# Mutational series of a minibinder against a Brevundimonas toxin

The target was a toxin from Brevundimonas.

Target sequence: MARLRISKAARADMRAIFRQSAEMFGLSQADAYVADLHSAFDLIATFPQSGRESRKTEPPVRILPRKAHIILYASDDQGVLILRVRHAREDWLNDPLGHTADTGGEP

Starting minibinder sequence: QPVPDEFELTPAYARRELRRVFSPEVVREVERVARRRRGALELLDYIREELGFSDDAVDVAFDYYYMAAKQ

Co-folded model of the target and the binder:
Amino acid sequence: MARLRISKAARADMRAIFRQSAEMFGLSQADAYVADLHSAFDLIATFPQSGRESRKTEPPVRILPRKAHIILYASDDQGVLILRVRHAREDWLNDPLGHTADTGGEP
Amino acid sequence: QPVPDEFELTPAYARRELRRVFSPEVVREVERVARRRRGALELLDYIREELGFSDDAVDVAFDYYYMAAKQ
Repeated sequence: MARLRISKAARADMRAIFRQSAEMFGLSQADAYVADLHSAFDLIATFPQSGRESRKTEPPVRILPRKAHIILYASDDQGVLILRVRHAREDWLNDPLGHTADTGGEP
Repeated sequence: QPVPDEFELTPAYARRELRRVFSPEVVREVERVARRRRGALELLDYIREELGFSDDAVDVAFDYYYMAAKQ
């Protein structure tokens, strides 16, 4: 069984997702949604190869979509590390991978 | 290359971190609030807004809620 860990940044992502979801959809939905993301982390620890490997990073990062979010993680000899949890639609609309963050200005 | 802070996602680790970060009196109150129906939101409001702790401490309590308190 792979060891499951989370980065400091991903912990902050989870808190932000909960707060935004609670504001938009109410507490019951936000709680269930965050619990579902934790279930997805368990699935990743069980099947570390489930996410596709990103070509844009060295070392590689794996990407697993879960509902409206994308789970970014690494899998290595220490197990699984959850690196980030990003909203899939916001990432593609604003900056697909963060590499062109200073491209201007399109609403 | 700095290694980012990493945290285990296990009940035992979450309980240990809660007790490391907070005083026994605060731990007891966090444990009590976490068992309520609205526990996750009340933890965020309680720790950050009423007690004035940092986002890092809030995240420790948030991890406790999902790893150890919610069954």

All complexes described here were computed models, and all binding outcomes were predicted from them rather than measured.

## 1. Phenylalanine 7 to glutamate

Scoring phenylalanine 7 to glutamate suggested far poorer binding than for the starting sequence, which remained the working design. On the binder's strand, Phe7 had hydrogen-bonded backbone to backbone with target Ile6 and lain against target Ile6, Ser7, Lys8 and Arg11. The mutant could not be placed reliably. Despite the basic residues nearby, a carboxylate apparently could not replace the ring's packing.

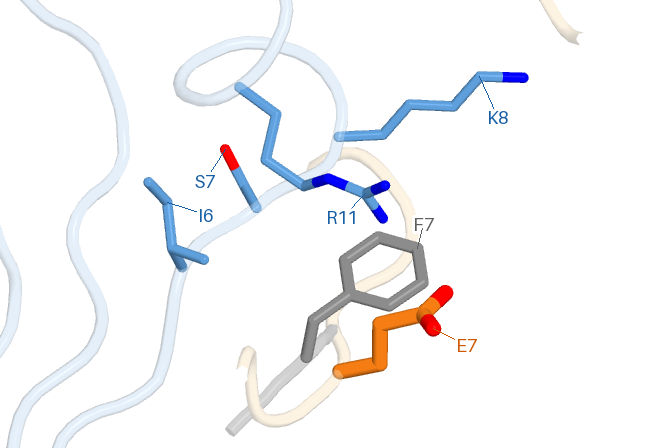
Phenylalanine 7 to glutamate, with the old side chain in gray, the new one in orange, and target Ile6, Ser7, Lys8 and Arg11 in blue. Throughout, dashed lines are the polar contacts of just the one model drawn; the description keeps to bonds found in a majority of the models.

## 2. Valine 60 to arginine

Carrying valine 60 to arginine, the modelled complex appeared much less stable than that of the working design. Val60, in binder helix 4, had only grazed target Arg11, and the mutant had no well-defined binding mode. A long cationic side chain may have crowded this site and repelled the target arginine.

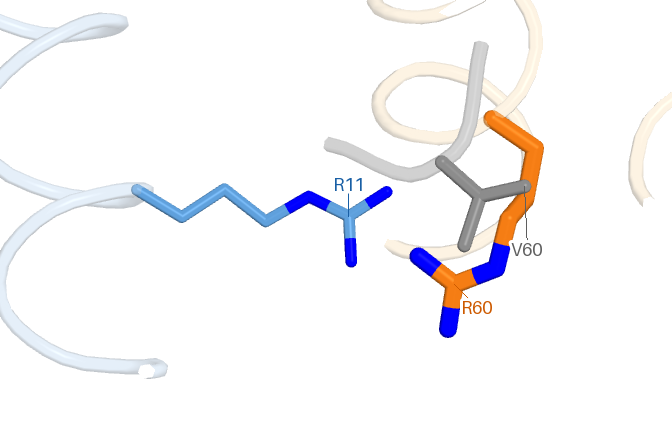
Valine 60 to arginine, beside target Arg11.

## 3. Valine 60 to aspartate

Judged against the working design, valine 60 to aspartate greatly diminished predicted binding. Aspartate could in principle have paired with target Arg11, but no dependable complex emerged. Since both charges fared badly, the loss of valine was a likelier cause than repulsion alone.

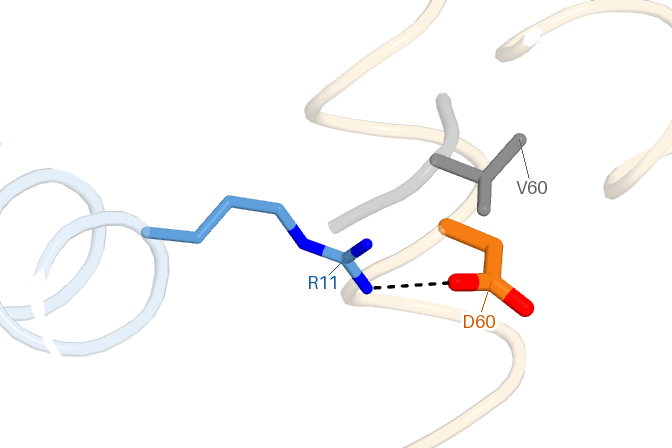
Valine 60 to aspartate, beside target Arg11.

## 4. Leucine 9 to phenylalanine

Modelling leucine 9 to phenylalanine suggested poorer binding than for the working design. This binder loop position kept its backbone hydrogen bond with target Leu4 and its packing against target Leu4, Ile6 and Phe41, and also reached target Arg5 and His38. Elsewhere, binder Lys70 lost its salt bridge to target Asp31. The larger ring may have gained its contacts by shifting the overall fit.

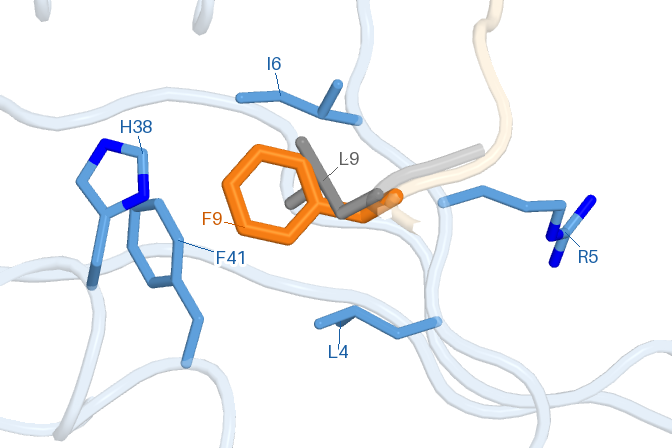
Leucine 9 to phenylalanine, among target Leu4, Arg5, Ile6, His38 and Phe41.

## 5. Leucine 44 to lysine

With leucine 44 changed to lysine, the predicted complex appeared far less stable than that of the working design. Leu44, in binder helix 3, had rested against target Arg15, Phe18 and Arg19, whereas the mutant's placement was uncertain. Lysine probably weakened the nonpolar contact with the ring while bringing positive charge close to the arginines.

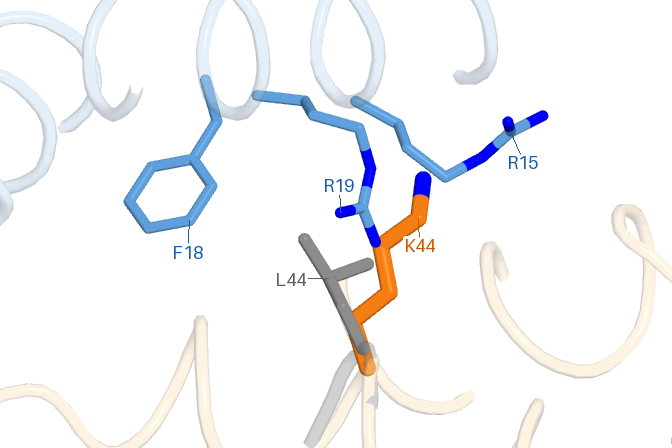
Leucine 44 to lysine, overlaid on the earlier design's pose, with target Arg15, Phe18 and Arg19.

## 6. Phenylalanine 7 to tryptophan

Relative to the working design, phenylalanine 7 to tryptophan conferred weaker predicted binding. The penalty was smaller than for glutamate, although again no reliable arrangement was found. The indole may have preserved some nonpolar character while being too bulky to lie along target Ile6, Ser7, Lys8 and Arg11.

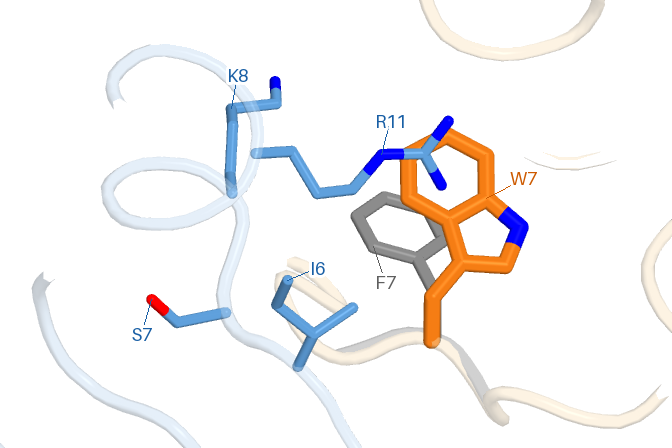
Phenylalanine 7 to tryptophan, with target Ile6, Ser7, Lys8 and Arg11.

## 7. Phenylalanine 7 to histidine

The prediction for phenylalanine 7 to histidine suggested much poorer binding than for the working design. The pairing with the target strand at Ile6 could no longer be established with confidence. Histidine is aromatic but smaller and more polar than phenylalanine, so a flat ring alone seemed insufficient.

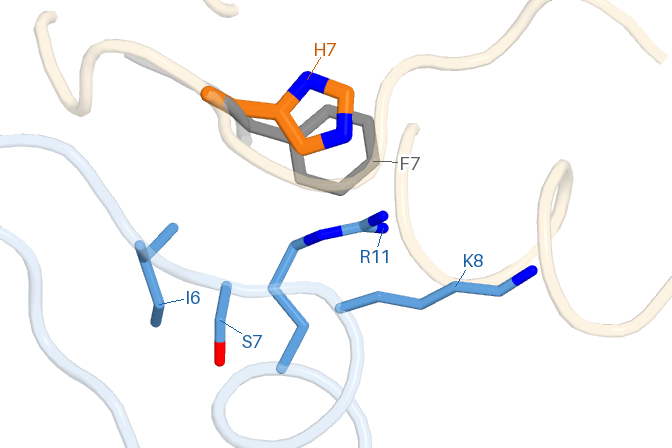
Phenylalanine 7 to histidine, with target Ile6, Ser7, Lys8 and Arg11.

## 8. Lysine 70 to tyrosine

Carrying lysine 70 to tyrosine, the computed complex appeared far less stable than that of the working design. Lys70, in helix 4 near the binder's C terminus, had formed a salt bridge with target Asp31. The mutant did not dock convincingly, perhaps because a neutral ring could not replace that charge pairing.

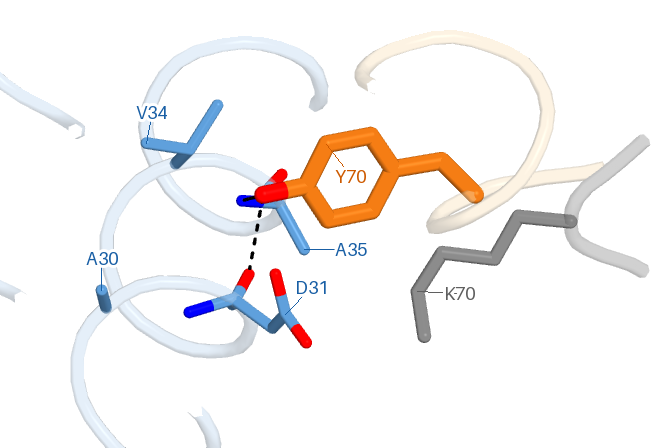
Lysine 70 to tyrosine, near target Ala30, Asp31, Val34 and Ala35.

## 9. Phenylalanine 7 to glutamine

Judged against the working design, phenylalanine 7 to glutamine sharply reduced predicted binding. The binder's position on the target was left unresolved. A flexible, polar amide presumably lacked the broad nonpolar face that phenylalanine had offered the target's strand and Arg11, consistent with the other substitutions here.

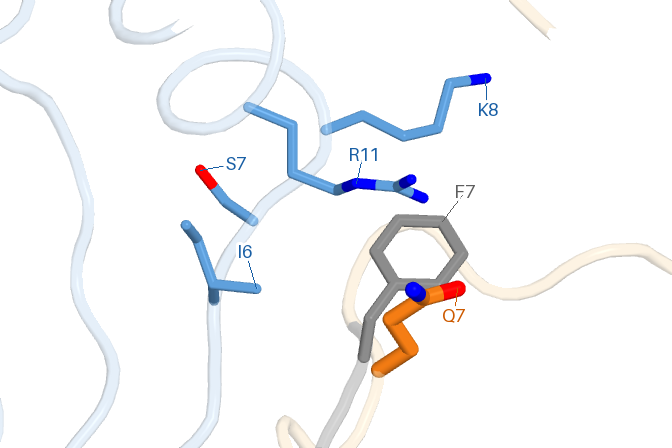
Phenylalanine 7 to glutamine, with target Ile6, Ser7, Lys8 and Arg11.

## 10. Alanine 40 to glutamine

Scoring alanine 40 to glutamine predicted far poorer binding than for the working design. Ala40, in binder helix 3, had touched target Phe18, and the mutant yielded no trustworthy complex. The amide may have been a poor partner for an aromatic surface that could not satisfy its hydrogen bonding.

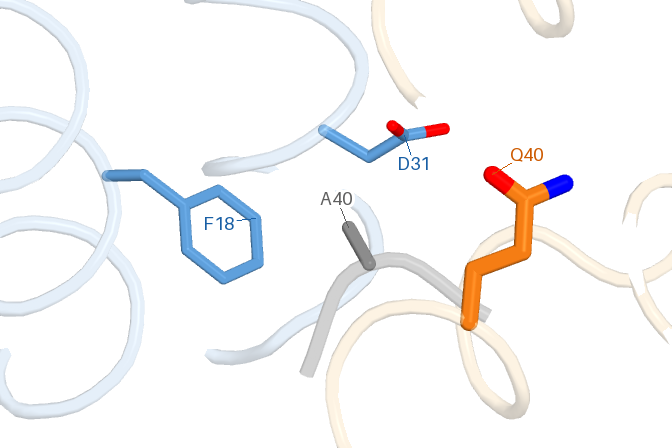
Alanine 40 to glutamine, overlaid on the earlier design's pose, with target Phe18 and Asp31.

## 11. Phenylalanine 62 to aspartate

With phenylalanine 62 changed to aspartate, the modelled complex appeared much less stable than that of the working design. Phe62, in binder helix 4, had leaned on target Arg15 and Phe18, and the mutant settled into no clear orientation. Any attraction to the arginine was probably outweighed by lost aromatic packing and the cost of burying a charge.

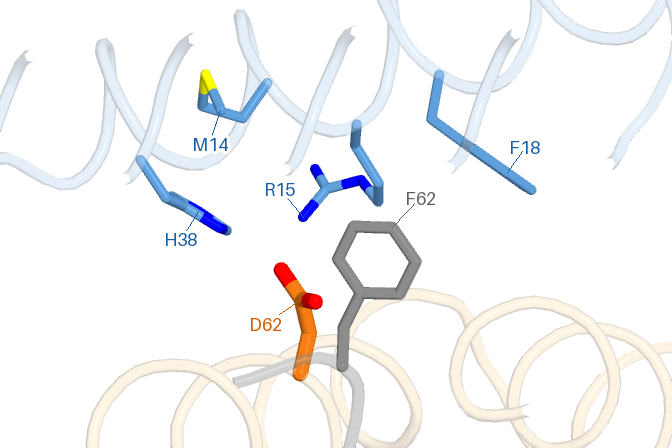
Phenylalanine 62 to aspartate, among target Met14, Arg15, Phe18 and His38.

## 12. Leucine 41 to tyrosine

Compared with the working design, leucine 41 to tyrosine conferred improved predicted binding. In binder helix 3, Leu41 had contacted target Phe18 and Leu27, whereas Tyr41 retained only Leu27. Binder Ala40 gained a backbone hydrogen bond to target Asp31, and binder Lys70 moved its salt bridge from target Asp31 to Asp42. The benefit may therefore have come from a wider adjustment of the interface. This mutant became the working design.

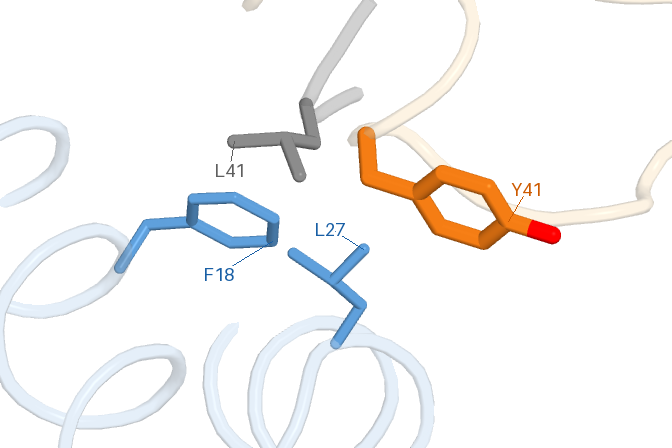
Leucine 41 to tyrosine, beside target Phe18 and Leu27.

## 13. Aspartate 55 to glutamate

Modelling aspartate 55 to glutamate suggested essentially unchanged binding. Either acid, projecting from binder helix 4, lay against target Arg15 and formed a salt bridge with it, although binder Asp59 ceased packing against that arginine in the mutant. The extra methylene seemed tolerable with the charge preserved. The working design kept Asp55.

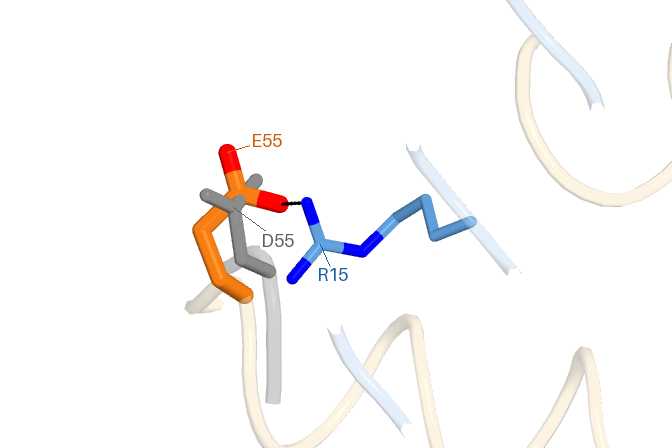
Aspartate 55 to glutamate, beside target Arg15.

## 14. Valine 60 to alanine

Carrying valine 60 to alanine, the predicted complex appeared far less stable than that of the working design. No reliable binding mode remained, even though no charge had been added. The marginal contact with target Arg11 did not explain this sensitivity. Taken with the arginine and aspartate mutants, the result hinted that Val60 supported the binder's own packing.

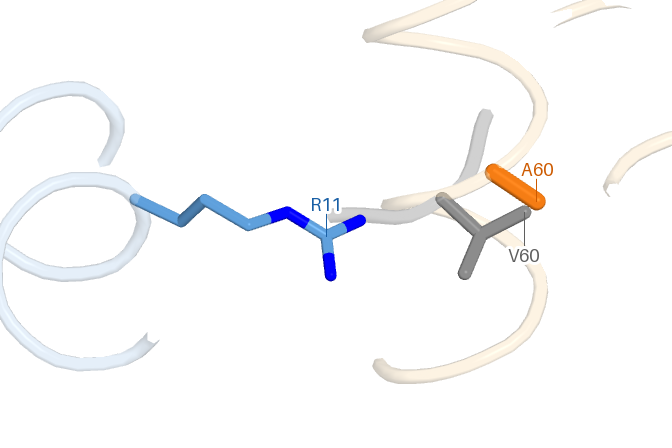
Valine 60 to alanine, beside target Arg11.

## 15. Aspartate 63 to isoleucine

Judged against the working design, aspartate 63 to isoleucine strengthened predicted binding. This position in binder helix 4 exchanged a salt bridge with target Arg11 for packing against the same residue. Binder Pro4 gained a backbone hydrogen bond to that arginine, while binder Phe7 lost its packing with target Ile6, Ser7 and Lys8. Arginine has an aliphatic stem, and covering it may have been worth more than the ion pair. The mutation was carried forward alongside Tyr41.

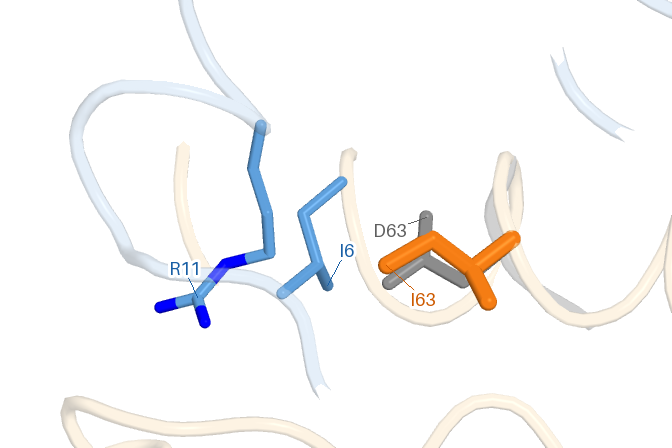
Aspartate 63 to isoleucine, with target Ile6 and Arg11.

## 16. Tyrosine 41 to leucine

The prediction for tyrosine 41 to leucine, a reversion, suggested poorer binding. In the working design, which now carried Ile63, Tyr41 touched target Phe18 and Leu27. The restored leucine touched target Phe18 and Asp31 instead. Tyrosine was thus preferred in both backgrounds, possibly for its longer reach, and was retained.

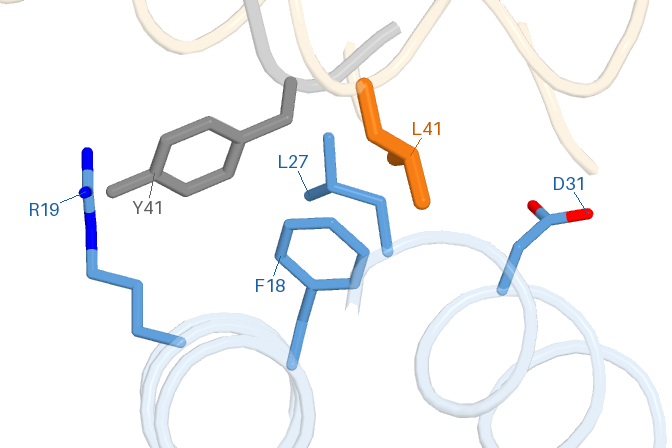
Tyrosine 41 to leucine, among target Phe18, Arg19, Leu27 and Asp31.

## 17. Glutamate 6 to aspartate

With glutamate 6 changed to aspartate, the computed complex appeared much less stable than that of the working design. On the binder's strand, Glu6 had formed a salt bridge with target Arg5 and rested against target Leu81. Asp6 made no persistent target contact, and the binder sat differently. Unlike at binder position 55, length seemed to matter, the shorter acid probably falling short of its partners.

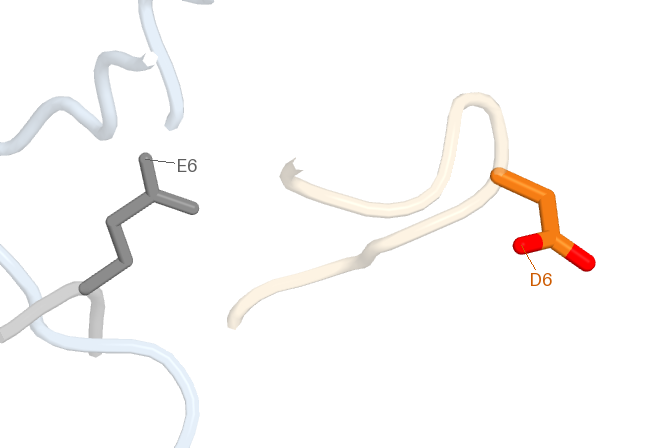
Glutamate 6 to aspartate, with the old binder overlaid on the new pose and no target residue near enough to be drawn.

## 18. Alanine 40 to leucine

Relative to the working design, alanine 40 to leucine conferred better predicted binding. By this stage binder Ala40 had no consistent target contact, whereas Leu40 reached target Phe18. Binder Tyr41 gained contacts with target Arg19 and Ala22, and binder Asp55 gained a backbone hydrogen bond to target Arg15. The contrast with glutamine, albeit in an earlier background, suggested that added bulk here had to be nonpolar. Leu40 joined the working design.

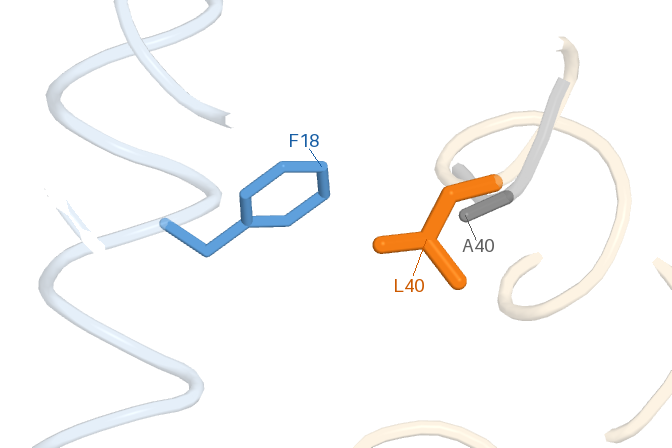
Alanine 40 to leucine, beside target Phe18.

## 19. Tyrosine 66 to phenylalanine

Scoring tyrosine 66 to phenylalanine predicted far poorer binding than for the working design. Tyr66, in binder helix 4, had hydrogen-bonded to target Asp31 and lain against target Val34, Ala35 and His38. Phe66 lost that bond and contacted target Met14, Val34, Leu37, His38 and Phe41, with a backbone hydrogen bond to His38.

Elsewhere, binder Phe7 regained packing with target Ile6, and binder Leu44 and Val58 met target Arg15. However, binder Tyr41 lost target Leu27, and binder Asp55 lost its packing and backbone hydrogen bond with target Arg15. The hydroxyl may have held the helix in register, a role that the new contacts did not replace.

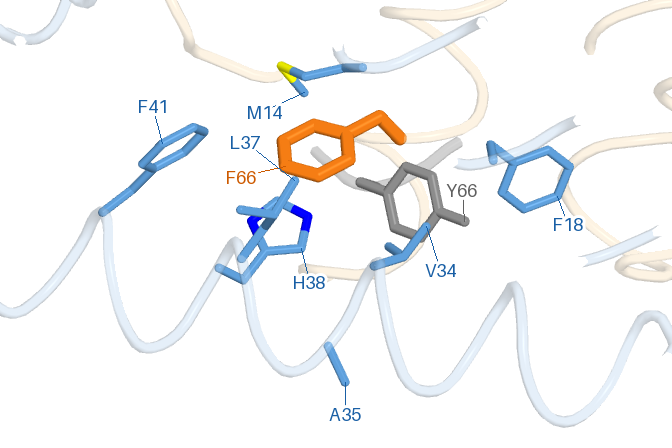
Tyrosine 66 to phenylalanine, among target Met14, Phe18, Val34, Ala35, Leu37, His38 and Phe41.

## Final design and target preferences

The best design combined alanine 40 to leucine, leucine 41 to tyrosine and aspartate 63 to isoleucine. It was predicted to bind far better than the starting design, and its interface was modelled with confidence.

Final sequence: QPVPDEFELTPAYARRELRRVFSPEVVREVERVARRRRGLYELLDYIREELGFSDDAVDVAFIYYYMAAKQ

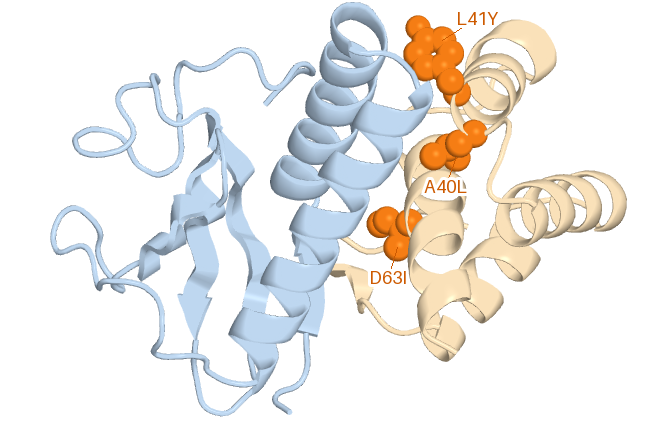
The final complex, with the target in pale blue, the binder in pale orange and the side chains that differ from the start as orange spheres.

Along the target's strand, the predictions favored backbone pairing of binder Asp5, Phe7 and Leu9 with target Lys8, Ile6 and Leu4, respectively. They preferred glutamate at binder position 6 to reach target Arg5, phenylalanine over every alternative tried at 7, and leucine over a larger ring at 9.

Around target Phe18, they favored nonpolar and aromatic side chains, supplied by binder Leu40, Tyr41, Leu44 and Phe62. Target Arg11 was better served by isoleucine than by aspartate at binder position 63, while target Arg15 accepted either acid at 55. The target's Asp31 and Asp42 were met by the hydroxyl of binder Tyr66 and the positive charge of binder Lys70.

The predictions argued against polar or charged replacements at binder positions 7, 40, 44 and 62, shortening Glu6, removing the Tyr66 hydroxyl and exchanging Lys70 for tyrosine. They also favored keeping binder Val60, however little of the target it touched.